# A nanobody interface with Internalin B

The target is Internalin B (i-InlB2 protein) from Microscilla marina, possibly a single domain of it: MMSMGCKRGKLDIDHVQHLEEKYKQYAKGEIDYSLNQTQKVWRISISNIPLKKIPSEICDLDALTMISLHNTEINQVPEICNSNKVETLHLTNSQISGKVTLPKSFARLKVLRLYSFKAKINNIYFPKDCLLEQIYLMHNDLKTINDSFSNLKKVKKLYLDGNKFKDIDLRSLKTLKTVYLYNNPIKDTTAIKLRHKGVKFYF

The starting binder is a nanobody of 113 residues: DVQLQASGGGSVQAGGSLRLSCVASQNIDSLFNNGWYRQVPGSQRERVALIDPDYTKYAGSVEGRFTISRDNAKNSIYLQMNNLKPEDSAVYYCRATFRDTYWGQGTQVTVSS

The predicted pose of the binder on its target:
């Protein structure tokens, strides 16, 4: 609506304002975001809104690097858009449970937080050539490591607190530095430490 | 459900410092959108600072003067407030989200000229 001869394209804030209007009926709902120096949205957080999927407006935020979705109704791991540079994804207290196959689009992530306090994941499959460096899978029902964990070529930190591991073998993760296993029914912590030279474990 | 206990408020002269503490009833890594808000009578609560494991954010009016931090071992979130101004006087509330949004009881900060 500028009359000064400068045409204004649709701003990142316009996409966020559309989301805010779309969900304004949810009194506990919150949408938060951060702008960089060029007024592009690089981070968005959506909480306490009963989303069933990632809203399409997020794909219009081409500078976006971080998405946080908390306390939603998402029950299938969503695709992430190729149109932005998202490398950090938080999906916490969603409805994702059971056996989970992460989509190919997740291979480009560096940080993944995927846990819920009611809906429990009992197995998770990673796509080929994952760039994931930090993975937070706390408070699930994981008992075993499957072969797809060998796809984690860059992982350094693995948070598995509050799962069901009695034992674990992570030697296929060649870049691993730190593993958190608090509140697991581990039978022999010494055996795990001896098996994983150069990896720090917390029990 | 989550219980949050805020403390550390008090009266100080302008230019002084205070440190607010918020103790959570559970591990703060399981909480998100952790932060501090403040409220002046007759106004809505406004966000002062937000901390998640991967980022922090401050209101423009406090940036450079306030620092939010956390200590997982003590289940605590802190707000270090330096170079306090009279306009920082408010009731300060800590906040966290789990299944819902939870608020501490509030702690009064009064900054006199």
């Amino acid at each position: 609506m500028m009359s000064m001869g400068c045409k204004r394209g649709k701003l990142d804030i316009d996409h966020v304002q559309h989301l805010e209007e779309k969900y304004k009926q949810y009194a506990k709902g919150e949408i938060d975001y951060s702008l960089n120096q060029t007024q592009k949205v690089w981070r968005i957080s959506i909480s306490n809104i009963p989303l069933k999927k990632i809203p399409s407006e997020i794909c219009d935020l081409d500078a976006l690097t971080m998405i946080s979705l908390h306390n939603t109704e998402i029950n299938q791991v969503p695709e992430i858009c190729n149109s932005n540079k998202v490398e950090t994804l938080h999906l916490t207290n969603s409805q994702i449970s059971g056996k989970v196959t992460l989509p190919k689009s997740f291979a480009r992530l560096k940080v993944l937080r995927l846990y819920s306090f009611k809906a429990k994941i009992n197995n998770i499959y990673f796509p080929k050539d994952c760039l994931l460096e930090q993975i937070y899978l706390m408070h699930n029902d994981l008992k075993t490591i499957n072969d797809s964990f060998s796809n984690l070529k860059k992982v350094k930190k693995l948070y598995l607190d509050g799962n069901k591991f009695k034992d674990i073998d992570l030697r296929s993760l060649k870049t691993l530095k730190t593993v958190y296993l608090y509140n697991n029914p581990i039978k022999d912590t010494t055996a795990i430490k001896l098996r994983h030279k150069g990896v720090k474990f917390y029990f | 459900d989550v219980q949050l206990q805020a403390s550390g408020g008090g009266s100080v002269q302008a230019g002084g410092s205070l440190r607010l503490s918020c103790v959570a009833s559970q591990n703060i890594d399981s909480l998100f959108n952790n932060g501090w808000y403040r409220q002046v009578p007759g106004s809505q609560r406004e966000r002062v600072a937000l901390i998640d494991p991967d980022y922090t954010k401050y209101a423009g009016s406090v940036e450079g003067r306030f620092t939010i931090s956390r200590d997982n071992a003590k289940n605590s979130i802190y707000l270090q407030m330096n170079n306090l101004k009279p306009e920082d006087s408010a009731v300060y509330y800590c906040r966290a989200t789990f299944r819902d949004t939870y608020w501490g009881q509030g702690t009064q900060v009064t900054v006199s000229s």

The site spans neighbouring target strands, which carry Glu30, Asp32, Arg43, several serines, His70, His90 and Arg113, and loops bearing Asn71 and Phe117. Numbering is sequential along each chain and follows no antibody scheme. All structures are computed, and every verdict on binding is a prediction from a modelled interface rather than a measurement. Each step alters the reference, the best design so far.

## The CDR3 and CDR2 loops

The first step changes binder arginine 99 to leucine and aspartate 100 to proline, and the design ranks far worse. In the reference, Arg99 only grazes target Asn71, Asn93 and Phe117, while Asp100 makes no lasting contact. The variant cannot be placed reliably on the target. Proline may distort CDR3, but the two effects cannot be separated.

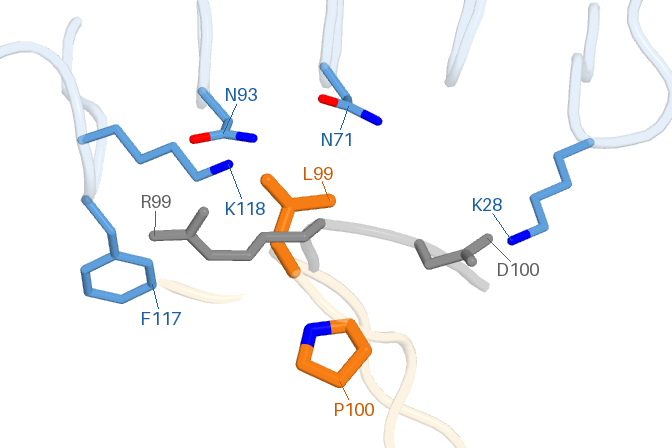
Arginine 99 to leucine and aspartate 100 to proline near target Asn71, Asn93 and Phe117, with old side chains gray, new ones orange and target residues blue. The close-ups each come from a single predicted structure, whose polar contacts are dashed; the discussion ignores those that don't recur across predictions.

Changing binder aspartate 54 to alanine and aspartate 100 to glutamate is predicted to be harmful. Asp54 hydrogen-bonds to target His90, which alanine's methyl group cannot do, and no dependable pose emerges. That loss is a plausible cause, although the change at position 100 may contribute.

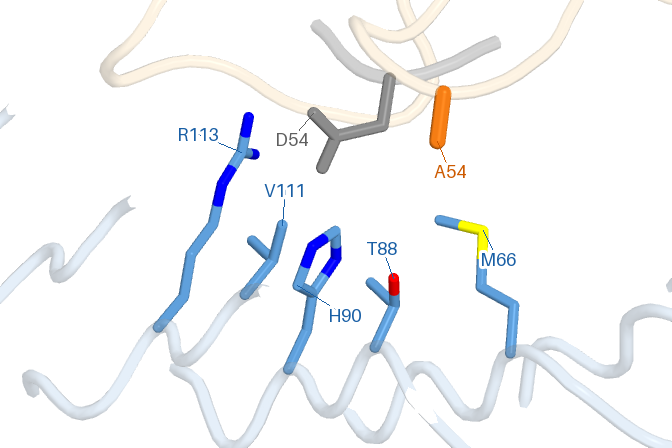
Aspartate 54 to alanine, with target Thr88, His90 and Arg113.

With binder proline 53 to phenylalanine and tyrosine 55 to phenylalanine, the modelled interaction gets stronger. Where Pro53 rests on target Arg113, Phe53 lies against His90, Val111, Gln134 and Tyr136. Position 55 gives up its hydrogen bond to target Arg43 but still packs on Arg43 and Met66, and adds Trp42. Broader packing seems to outweigh both this loss and that of the Asp54 bond to His90. Both changes enter the reference, with neither credited alone.

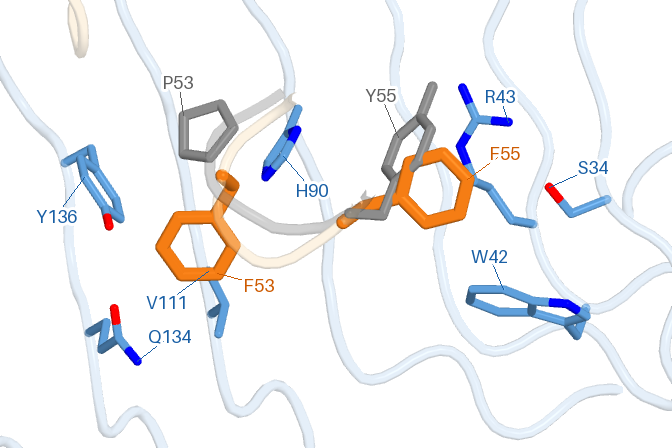
Proline 53 and tyrosine 55 to phenylalanine, with target Trp42, Arg43, His90 and Tyr136.

## CDR2 against the strands

Binder aspartate 52 to tyrosine scores far below the reference. Asp52 only brushes target Met66, Ser68, His70 and His90, and with tyrosine the model finds no convincing pose. The space may be unable to take a bulky, uncharged ring.

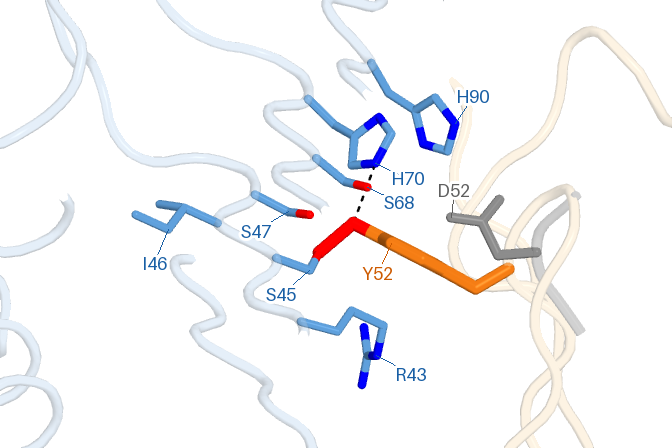
Aspartate 52 to tyrosine, with target Arg43, Ser68, His70 and His90.

Changing binder phenylalanine 53 to glycine makes the modelled interaction much weaker. The ring that covers target His90, Val111, Gln134 and Tyr136 is gone, and the placement becomes uncertain. Glycine probably costs both packing and the loop stiffness that the original proline could supply.

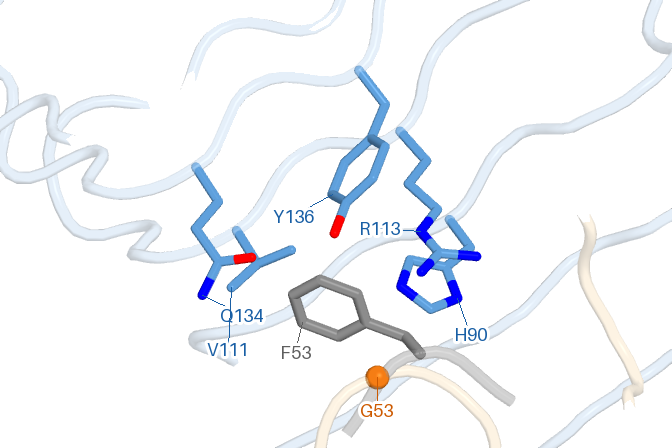
Phenylalanine 53 to glycine, with target His90, Val111, Gln134 and Tyr136.

Binder aspartate 52 to proline is far inferior by the score, leaving no reliable pose. Aspartate's light contacts around target Ser68 and His90 hardly explain so large a fall. Proline may bend the backbone unfavourably, and like tyrosine it removes a negative charge.

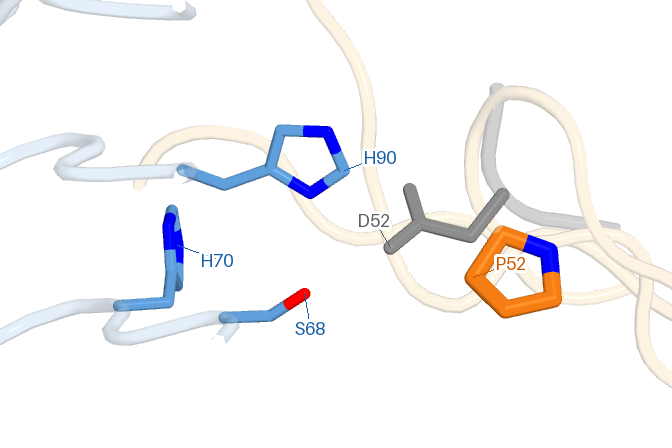
Aspartate 52 to proline, with target Ser68, His70 and His90.

Binder aspartate 52 to glutamate ranks better. In place of glancing contacts, Glu52 forms a salt bridge with target Arg43 and hydrogen bonds to Ser45 and Ser68. One extra methylene apparently brings the same charge within reach of these partners. Binder Phe55 loses touch with target Met66, but the change is carried forward.

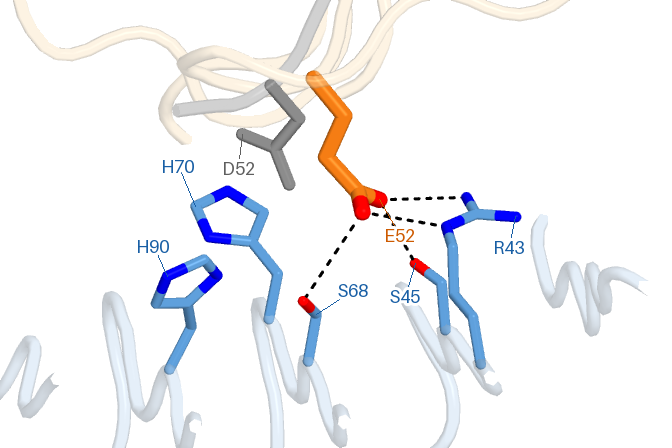
Aspartate 52 to glutamate, with target Arg43, Ser45 and Ser68.

Changing binder lysine 57 to arginine is predicted to be very harmful. Lys57 forms a salt bridge with target Asp32 and a hydrogen bond to the backbone of Tyr33, despite lying near the positive Arg43. Arginine retains the hydrogen bond and the unfavourable neighbour but loses the bridge. Its broad guanidinium group presumably fits less well than lysine's compact amine.

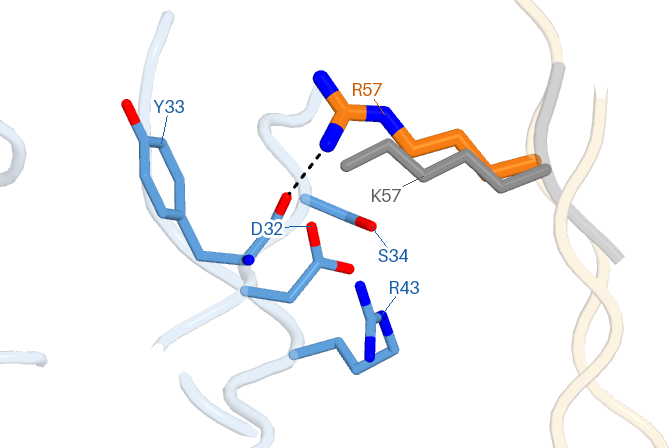
Lysine 57 to arginine, with target Asp32, Tyr33 and Arg43.

## Contacts around His70 and His90

In CDR3, binder threonine 97 to aspartate with phenylalanine 98 to valine scores below the reference. Thr97 packs against target His70, whereas Asp97 merely skims Asn48. Val98 preserves the contact with target Phe117 and the backbone hydrogen bond to Asn71, but not the one to His70. Binder Arg99 gains a backbone bond to Asn71, which seems insufficient to offset the looser hold on His70.

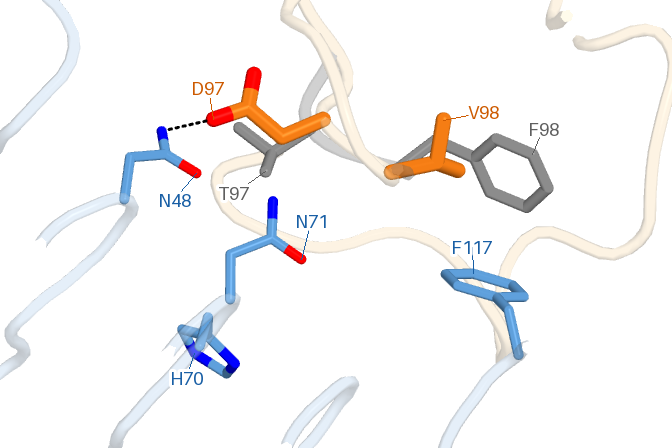
Threonine 97 to aspartate and phenylalanine 98 to valine, with target Asn48, His70, Asn71 and Phe117.

The next step combines binder phenylalanine 53 to tyrosine with lysine 57 to arginine, and ranks far worse. Phe53 packs on target His90 and Arg113 in this reference; tyrosine does likewise and adds a hydrogen bond to Arg113. Arg57, however, loses hold of target Asp32 and Tyr33, and binder Glu52 no longer bonds to Ser45. Since the arginine alone causes a large fall, it could account for this one.

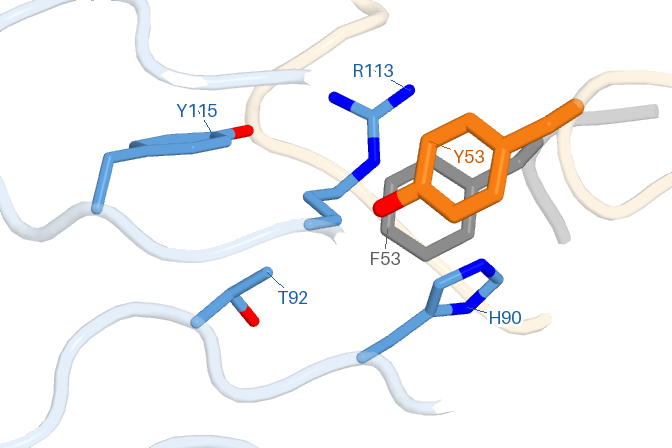
Phenylalanine 53 to tyrosine, with target His90, Thr92 and Arg113.

In CDR1, binder asparagine 33 to histidine is predicted to be harmless but no improvement, so the reference stands. Asn33 now scarcely reaches target Glu30, whereas histidine hydrogen-bonds to Glu30, Ser45 and Ser47 and packs against the first two. Meanwhile binder Phe98 comes off target Phe117, and the gain and loss may cancel.

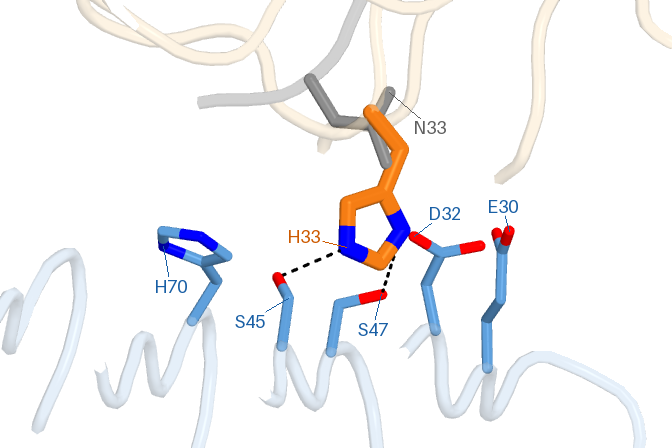
Asparagine 33 to histidine, with target Glu30, Ser45 and Ser47.

Returning binder glutamate 52 to aspartate and phenylalanine 53 to proline weakens the modelled interaction. Asp52 keeps none of the bonds to target Arg43, Ser45 and Ser68. Pro53 only brushes Arg113 and Tyr136, where phenylalanine packs on His90 and Arg113. This is consistent with a need for reach in CDR2, though the step does not apportion the loss.

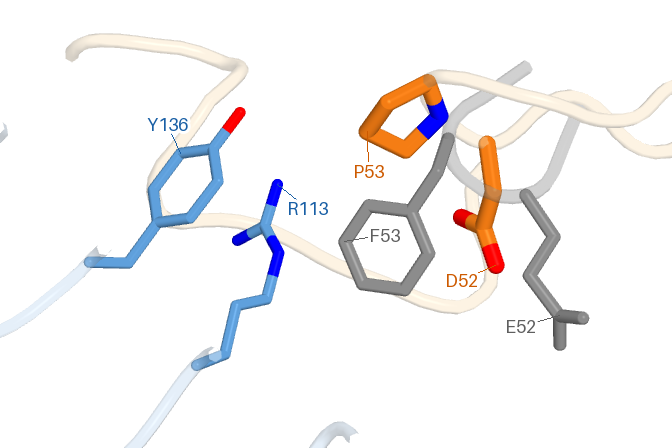
Glutamate 52 to aspartate and phenylalanine 53 to proline near target Arg113 and Tyr136, with the old binder laid onto the new pose.

Binder phenylalanine 32 to tryptophan with threonine 97 to serine is inferior by the score. Tryptophan extends the CDR1 contact from target His70 to Asn71 and Asn93, but serine, lacking threonine's methyl group, lets go of His70. A backbone hydrogen bond to Asn71 is lost at binder Phe98 and gained at Arg99. Both variants that replace Thr97 rank worse, which suggests that its packing matters, although neither isolates it.

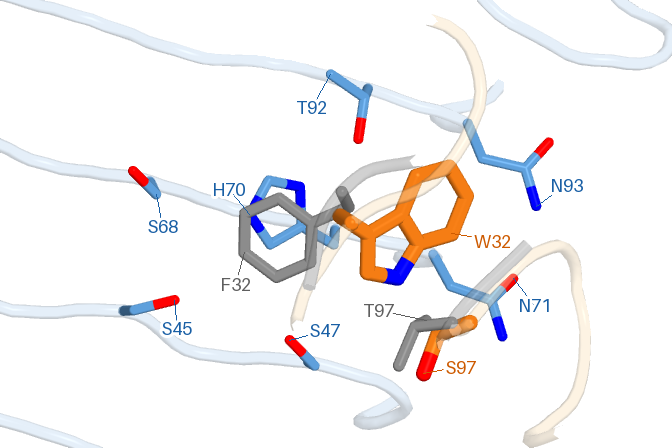
Phenylalanine 32 to tryptophan and threonine 97 to serine, with target His70, Asn71 and Asn93.

## CDR2 beside Arg43 and Arg113

Changing binder phenylalanine 55 to methionine scores above the reference and is retained. Phenylalanine packs on target Trp42 and Arg43, methionine on Arg43 alone. Binder Arg99 gains a backbone bond to target Asn71, but that also occurs in lower-ranked variants. The contacts do not explain the improvement; perhaps the flexible chain settles more easily along Arg43.

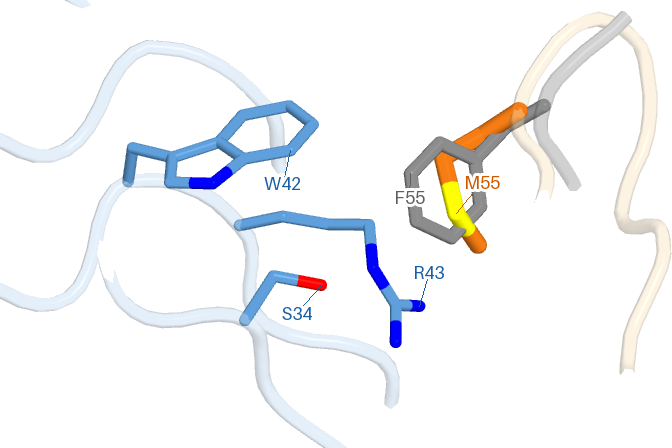
Phenylalanine 55 to methionine, with target Ser34, Trp42 and Arg43.

With binder glutamate 52 to lysine and phenylalanine 53 to leucine, the design ranks far worse and has no trustworthy pose. Lysine puts a positive charge where glutamate pairs with target Arg43, and leucine removes the flat ring lying on His90 and Arg113. Repulsion is a likely factor, but leucine may share responsibility.

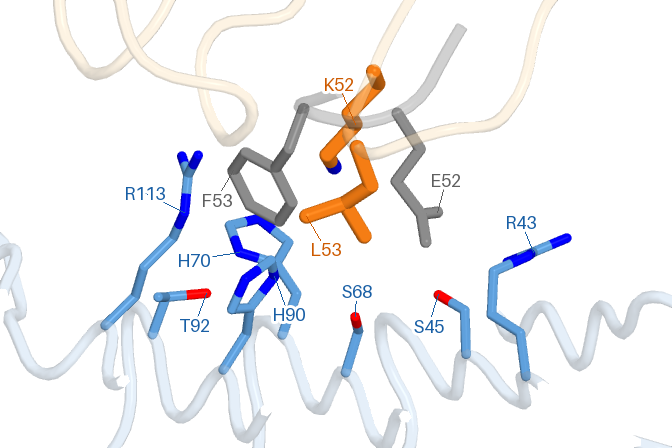
Glutamate 52 to lysine and phenylalanine 53 to leucine, with target Arg43, Ser68, His90 and Arg113.

Binder phenylalanine 53 to tyrosine, now on its own, is predicted to be harmful. The ring stays on target His90 and Arg113, its hydroxyl bonds to Thr92, and binder Phe32 gains contact with Ser68. These additions do not account for the decline. One possibility is that burying the hydroxyl costs more than its bond returns.

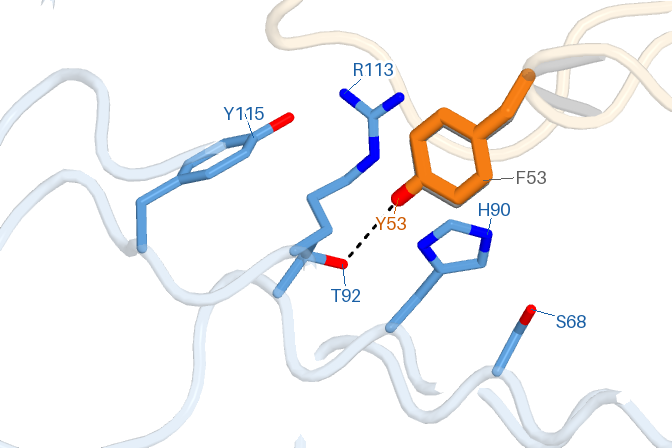
Phenylalanine 53 to tyrosine, with target His90, Thr92 and Arg113.

## What the target favours

The best design carries aspartate 52 to glutamate, proline 53 to phenylalanine and tyrosine 55 to methionine. It ranks far better than the start, and its predicted interface is moderately confident.

Its sequence is: DVQLQASGGGSVQAGGSLRLSCVASQNIDSLFNNGWYRQVPGSQRERVALIEFDMTKYAGSVEGRFTISRDNAKNSIYLQMNNLKPEDSAVYYCRATFRDTYWGQGTQVTVSS

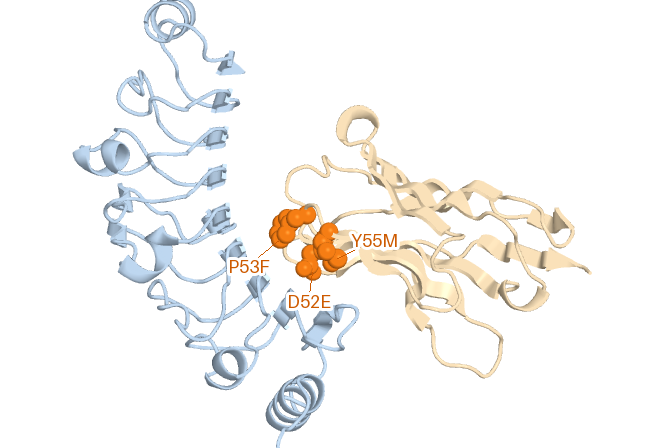
The whole final complex, with the target pale blue, the binder pale orange and side chains that differ from the start as orange spheres.

The predictions favour a binder anchored through CDR2. Position 52 suits an acid long enough to reach target Arg43, Ser45 and Ser68. Position 53 suits an aromatic ring without a hydroxyl against His90 and Arg113, position 55 a flexible hydrophobic chain along Arg43, and position 57 a lysine paired with Asp32.

Around this core, binder Arg47 and Arg95 form salt bridges with target Asp32 and Glu30 respectively, though neither is varied here. Binder Phe32 packs on target Ser47 and His70, and binder Ser30 and Arg99 on Phe117. The backbone of binder Phe98 and Arg99 bonds to target His70 and Asn71.

The predictions disfavour tyrosine or proline at binder position 52, glycine or tyrosine at 53, and arginine at 57. On the less direct evidence of paired changes, they also argue against lysine at 52 and against disturbing Thr97 or the adjoining CDR3 residues. An added hydrogen bond does not by itself make a design rank better on this surface.